# A nanobody interface with a Brucellaceae DUF982 protein

The target was a DUF982 domain-containing protein from Brucellaceae, possibly a single domain of it.

Target sequence: MPFRGNKYQGTYAPEDLRVLQVAYNRCCAVLDRCPTTHEDKEILARAIIRTYVSGAHDPDKIAEIVAKLELARV

The site comprised two helical stretches and neighbouring loops. It offered a largely nonpolar surface (L17, L20, Y24, A45, I49, V53) bordered by charges (D16, K41, E42, R46, R50).

Starting nanobody: QVQLQESGGGLVQAGGSLRLSCAASGTIDDVDMMGWYRQAPGKERELVAGIASDGGTNYADSVKGRFTISRDNAKNTVYLQMNSLKPEDTAVYYCAVLSIGDGDDVIFLFYWGQGTQVTVSS

Backbone model:
């Protein structure tokens, strides 16, 4: 199941967007945060993007890396 | 709605250089990643280079040392300097933009342009 509601925009959505969304949702689950309403959602989403751009493309691994970074930040 | 305007593609001899530009316009609040993908005939699209809003960069192994990505955050514009071009770099190059949306079910918004052809002759 790719993105629920299929609400993402642009000329088309590549597989990379699916990986990012899955990683983000898993990271939020690990941190027990609402993915759409938490006050730091943008900080977390940017960390997901940075980790992805740096070469990690497995969503479970990305979520693990970012959750550890986020716990250290707060 | 986001529009991407790519420029700088063309025909160049091997060893030559090109500089690609992509300006993002429209209703964009924040652009969190910009980058370039390419697709050669008969091959899958691949990430060439990406740059995050904080300046962090990533490059495909095949272009490291030859290509440099940069961005102008004030203009929401990304550049790809391509040096020491090889025939293997021949592809359609696509600008890509990722921003953070505020939607209930989707947090990432991903956009691309129509592509610009780069052809490297031997």

Numbering is sequential along each chain and follows no antibody scheme. All structures and binding effects, however plausible, were computed rather than measured. Each variant was built on and compared with the incumbent, the best design at that point.

## CDR1, CDR2 and the tip of CDR3

The first variant was D32E+V106I. Binder D32 lay against target R46 and I49, forming a salt bridge with R46, while V106 only grazed F3, R4 and Q21. The pair was expected to strengthen binding and was kept. In a shifted pose, the longer E32 bridged both R46 and R50, and I106 settled against Y24, K41, E42 and A45. These gains apparently outweighed the loss of binder Y37's hydrogen bond to target D16.

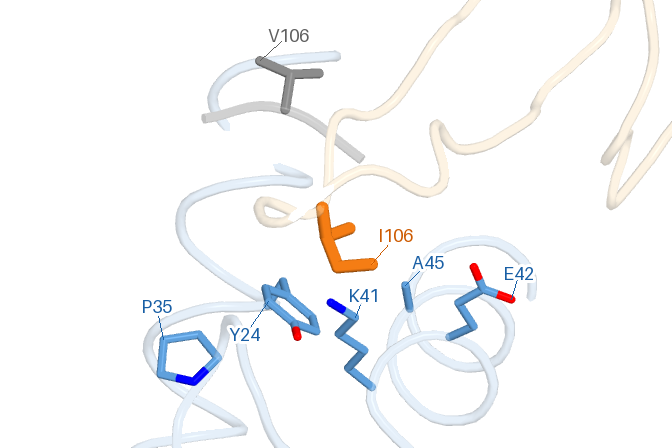
V106I near target Y24, K41, E42 and A45, with the old binder overlaid on the new pose (old side chain gray, new orange, target residues blue). Dashes in these pictures mark polar contacts in a single prediction; only those that persist from model to model count as bonds in the text.

A52L+N58Q altered two CDR2 residues that brushed target R50 and S54, respectively. The prediction flagged an affinity gain, and both mutations were carried forward. L52 rested on R50, whereas Q58 touched V53 and S54 only lightly. Leucine may have helped by covering the arginine's aliphatic stem, although neither mutation was tested alone.

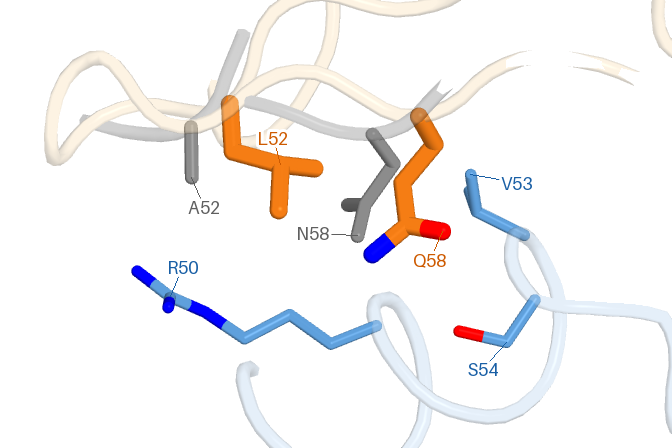
A52L+N58Q beside target R50, V53 and S54.

E32M+D54Q replaced two binder acids: E32, paired with target R46 and R50, and D54, paired with R50. Carrying these mutations, the binder was predicted to be greatly impaired. It could not be placed reliably on the target, probably because neutral side chains left the arginines without these charge partners.

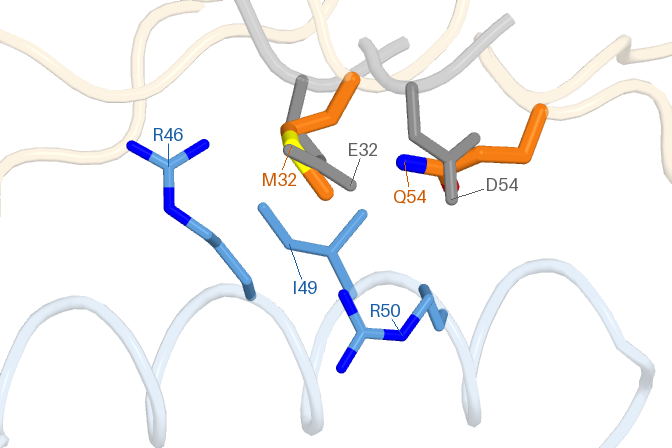
E32M+D54Q with target R46, I49 and R50.

## CDR3 around target Y24, K41 and E42

In I106Q+Y111W, the outgoing isoleucine had lain against target Y24, K41, E42 and A45, and the tyrosine against G10. With this pair, affinity was expected to fall. The binder moved, Q106 only skimmed N6, W111 found no stable partner, and binder D30 lost its salt bridge to R46. A polar amide may have been ill suited to the surface that isoleucine had covered.

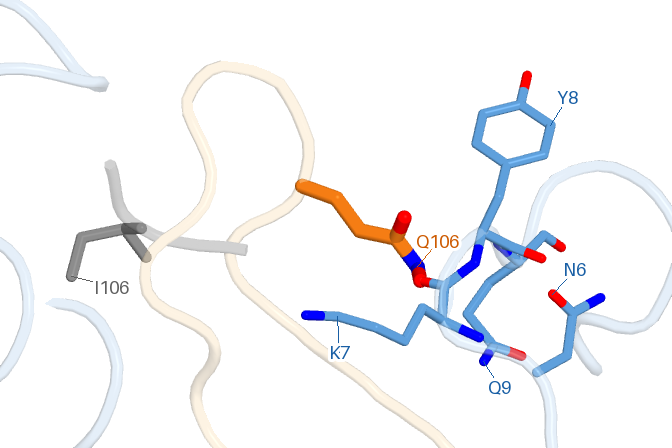
I106Q near target N6, K7, Y8 and Q9, with the old binder overlaid on the new pose.

D104G+I106V shortened the same isoleucine and replaced D104, which had a backbone hydrogen bond to target K41. According to the structural model, binding decreased. The pose changed, leaving G104 barely in reach of T36 and V106 without a lasting contact. Valine was perhaps too short to hold the loop in place.

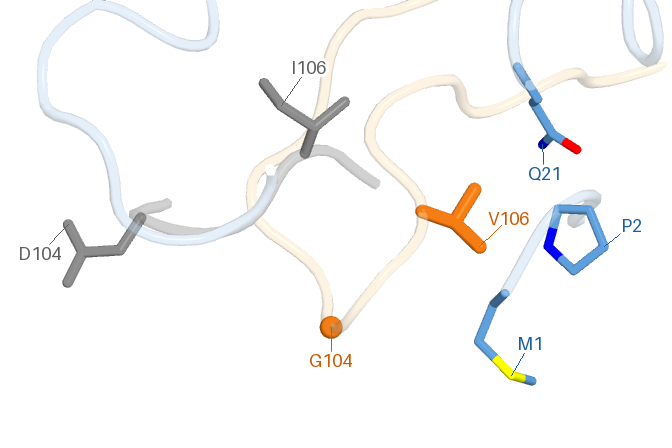
D104G+I106V with target M1, P2 and Q21, the old binder overlaid on the new pose.

D105L+I106F enlarged the isoleucine and replaced an aspartate that only brushed target T36. The expectation was much weaker binding. No dependable pose emerged. A phenyl ring may have crowded the space beside Y24, though L105 could also have contributed.

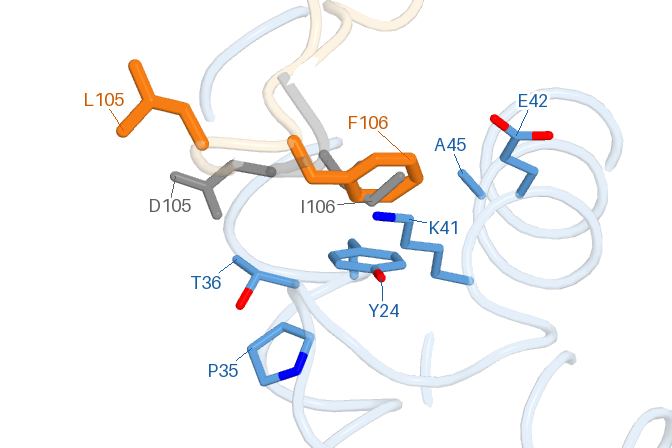
D105L+I106F near target Y24, T36, K41, E42 and A45.

V31L+I100R changed V31, in marginal contact with target R46, and I100, which lay on A45, R46 and I49. The prediction pointed to a large affinity loss. The complex could not be modelled with confidence. Arginine would have put a positive charge on partly nonpolar ground next to R46, a plausible cause.

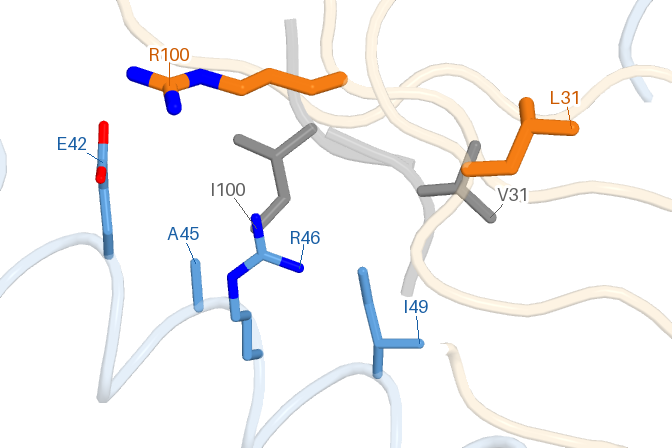
V31L+I100R overlaid on the earlier pose, with target E42, A45, R46 and I49.

G101E+D102S involved two binder residues with no consistent target contact. The resulting binder was predicted to be improved and became the incumbent. S102 lay against target E42 and hydrogen-bonded to it, while E101 grazed K7. Exchanging an acid for a hydroxyl near E42 plausibly turned repulsion into attraction. The backbone bond to K41 passed from binder D104 to G103, and the D54–R50 salt bridge disappeared, suggesting that it was dispensable.

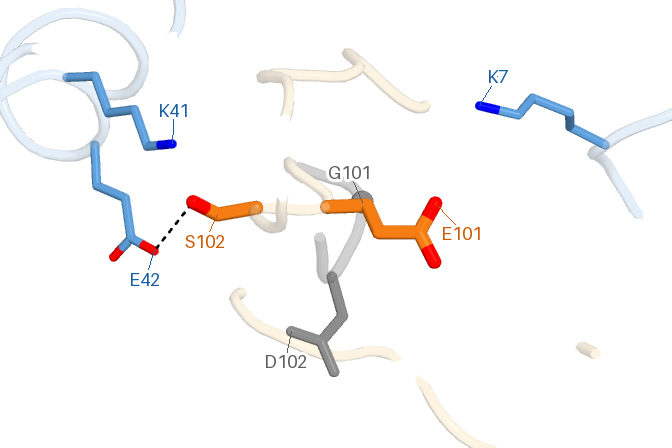
G101E+D102S with target K7, K41 and E42.

## The CDR3 aromatics and the adjoining loop

F108D+F110H replaced two binder phenylalanines. F108 had nestled among target L20, Q21, Y24, A45, I48 and I49, and F110 against D16 and L17. Affinity was expected to drop sharply. No credible pose was found, consistent with the cost of burying a carboxylate in a nonpolar hollow while also making the second ring polar.

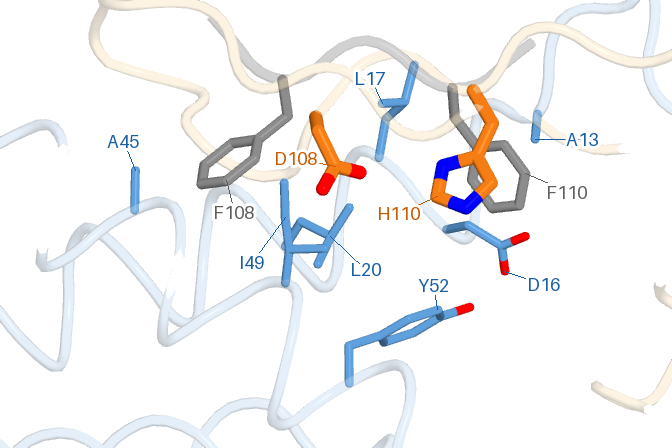
F108D+F110H overlaid on the earlier pose, with target D16, L17, L20, A45 and I49.

I106V+F110Y trimmed the isoleucine and added a hydroxyl to the ring lying on target D16 and L17. The model indicated a large decrease in binding. V106 retained Y24 and K41 but lost E42 and A45, while Y110 kept both partners. Reduced packing may have contributed, but the contacts did not fully explain so large a decline.

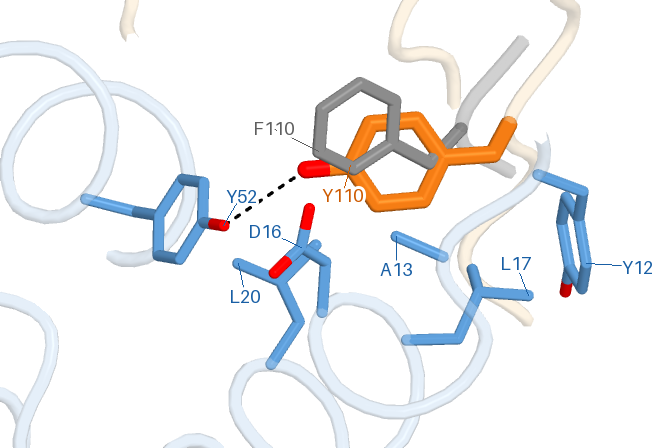
F110Y near target Y12, D16, L17 and L20.

D104R reversed the charge of a residue that lightly touched target T36 and K41. Binding was expected to remain about the same, and the incumbent was retained. R104 made a backbone hydrogen bond to K41, and binder S53 gained a hydrogen bond to R50. The side chain at 104 appeared to matter little.

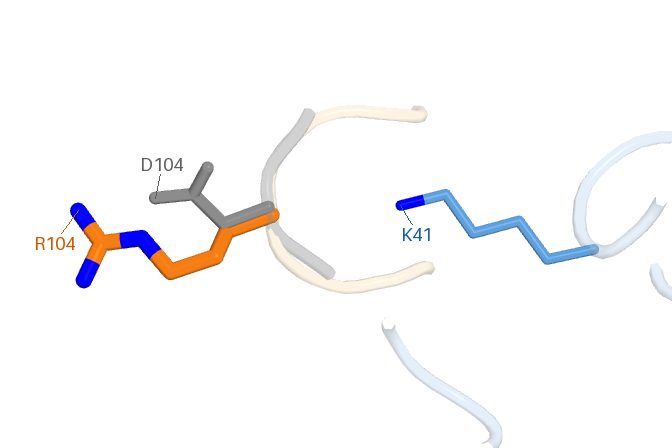
D104R beside target K41.

Q58T+I106L shortened Q58, by then resting on target V53, and exchanged the isoleucine for its isomer. The prediction signalled an affinity loss. T58 scarcely reached V53, whereas L106 kept all of isoleucine's partners. A subtly poorer fit at 106 was possible, but the contacts did not settle the cause.

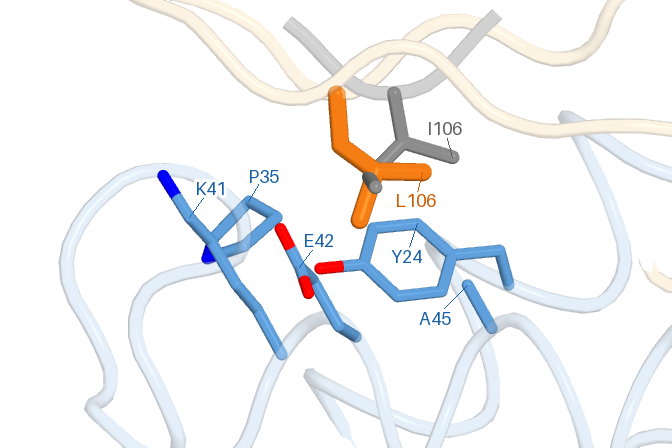
I106L with target Y24, K41, E42 and A45.

I100R+L109I altered I100, now against target E42 and A45, and L109, against Y8. With both mutations, predicted binding was severely impaired. In a displaced pose, R100 formed a salt bridge with E42 but sat close to the like charge of R46. Binder S102 lost its bond to E42, and I109 only grazed R4. The new ion pair apparently could not offset the repulsion and lost contacts.

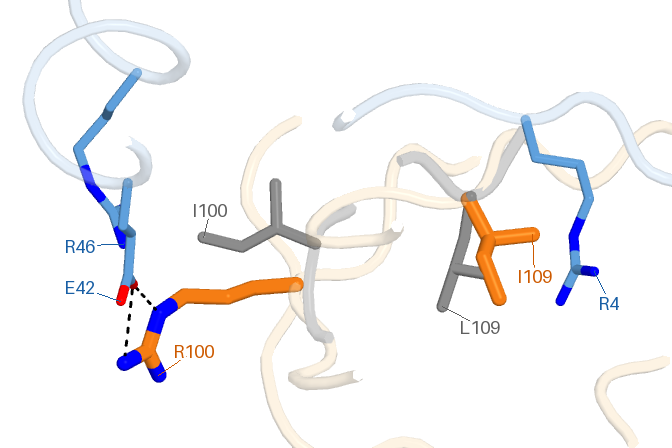
I100R+L109I with target R4, E42 and R46, the old binder overlaid on the new pose.

I106P placed proline at the position contacting target Y24, K41, E42 and A45. This mutation alone was expected to lower affinity greatly. The binder had no reliable placement, perhaps because proline both shortened the side chain's reach and constrained the loop backbone.

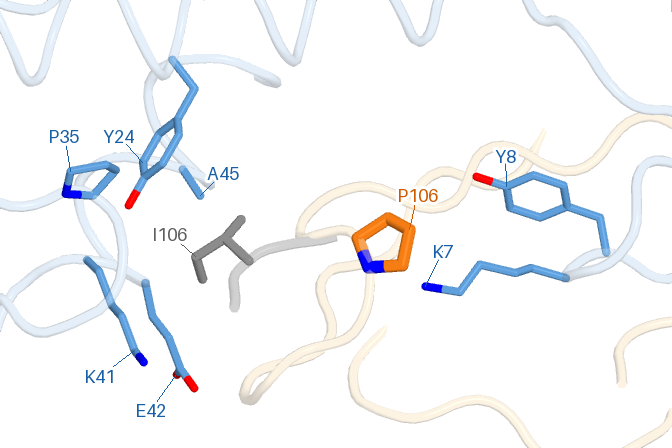
I106P overlaid on the earlier pose, with target Y24, K41, E42 and A45.

D104R+F108E combined the charge reversal near target K41 with an acid in place of the ring among L20, Y24 and I49. In the model, binding decreased steeply. No convincing pose remained. Because D104R alone had been neutral, F108E was the likely cause, again suggesting that this hollow disfavoured an acid.

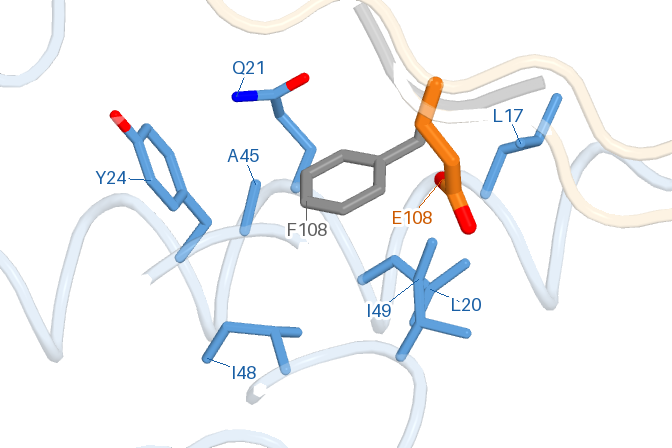
F108E overlaid on the earlier pose, with target L20, Q21, Y24, A45, I48 and I49.

## The periphery of the interface

D105G removed a side chain that only brushed target T36. It was expected to strengthen binding and was adopted. G105 made just faint contacts with P35, T36 and K41, too little to explain the gain. Glycine may have eased the turn preceding I106 or relieved charge crowding in this acidic loop.

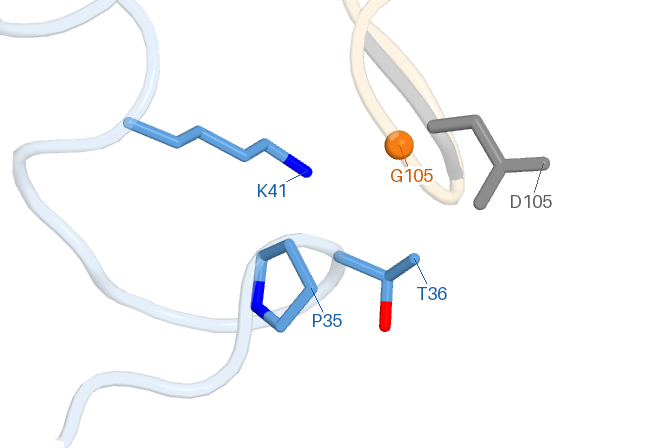
D105G near target P35, T36 and K41.

Q58G+S99K changed Q58, lying on target V53, and S99, which skimmed I49. The prediction flagged essentially no change in affinity, and the incumbent stood. G58 barely met V53, and K99 had no regular partner. A shifted pose traded the binder's D30–R46 and E32–R50 salt bridges for D54–R50 and framework contacts with target Y52, apparently an even exchange.

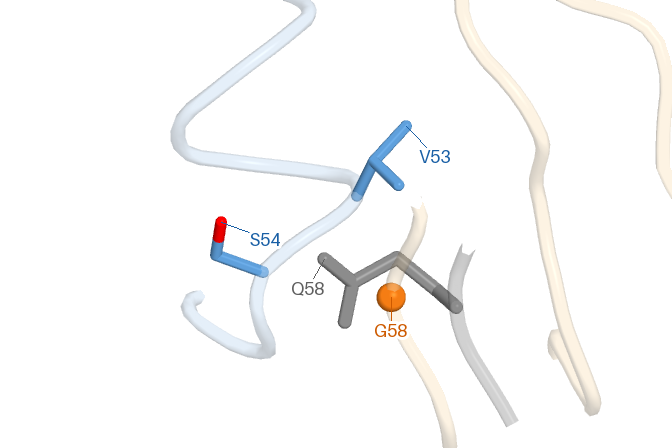
Q58G beside target V53 and S54.

M34T+D104G altered M34, which had no persistent target contact, and D104, which grazed T36 and K41. The binder's predicted affinity was about unchanged, so the pair was not kept. T34 and G104 remained as peripheral as their predecessors, which probably explained the tolerance.

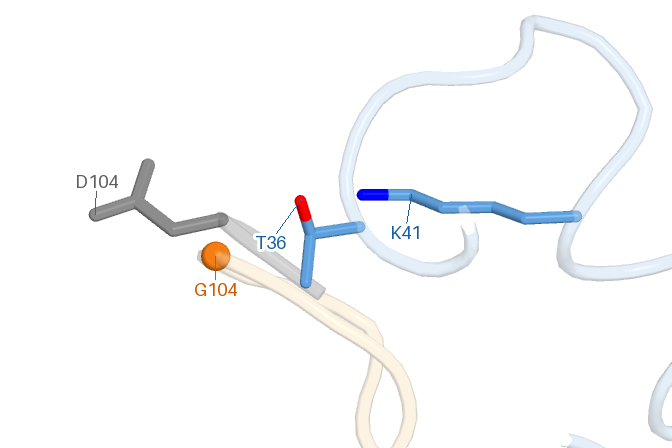
D104G near target T36 and K41.

## The complete interface

The best design carried D32E+A52L+N58Q+G101E+D102S+D105G+V106I. It was predicted to bind far better than the starting nanobody, with moderate confidence in the modelled interface.

Final sequence: QVQLQESGGGLVQAGGSLRLSCAASGTIDDVEMMGWYRQAPGKERELVAGILSDGGTQYADSVKGRFTISRDNAKNTVYLQMNSLKPEDTAVYYCAVLSIESGDGIIFLFYWGQGTQVTVSS

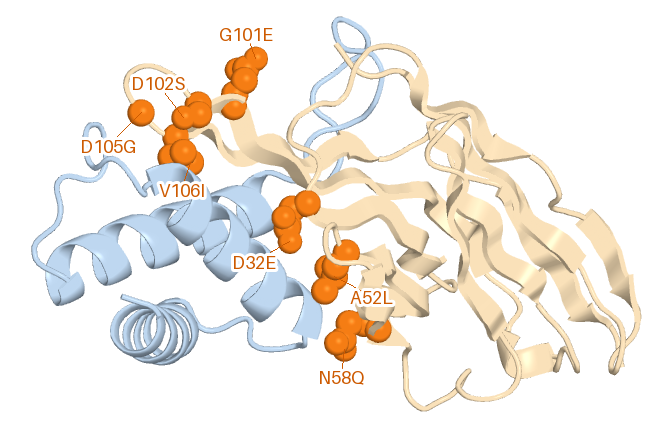
The final complex, with the target pale blue, the binder pale orange and side chains differing from the start as orange spheres.

The predictions favoured a nonpolar CDR3 core: F108 among target L20, Y24, I48 and I49, F110 on D16 and L17, L98 on L20 and I49, and isoleucines at 100 and 106 flanking A45. Around it, they favoured binder acids at 30 and 32 facing target R46 and R50, leucine at 52 on R50, a small hydrogen-bond donor at 102 for E42, and glycine at 105. Positions 58 and 104 appeared comparatively permissive.

The predictions argued against acids at 108, arginine at 100, polar rings at 110, neutralizing 32 and 54 together, and replacing I106, even with valine or leucine. Most of these mutations were tested in pairs, so their individual effects remained inferences.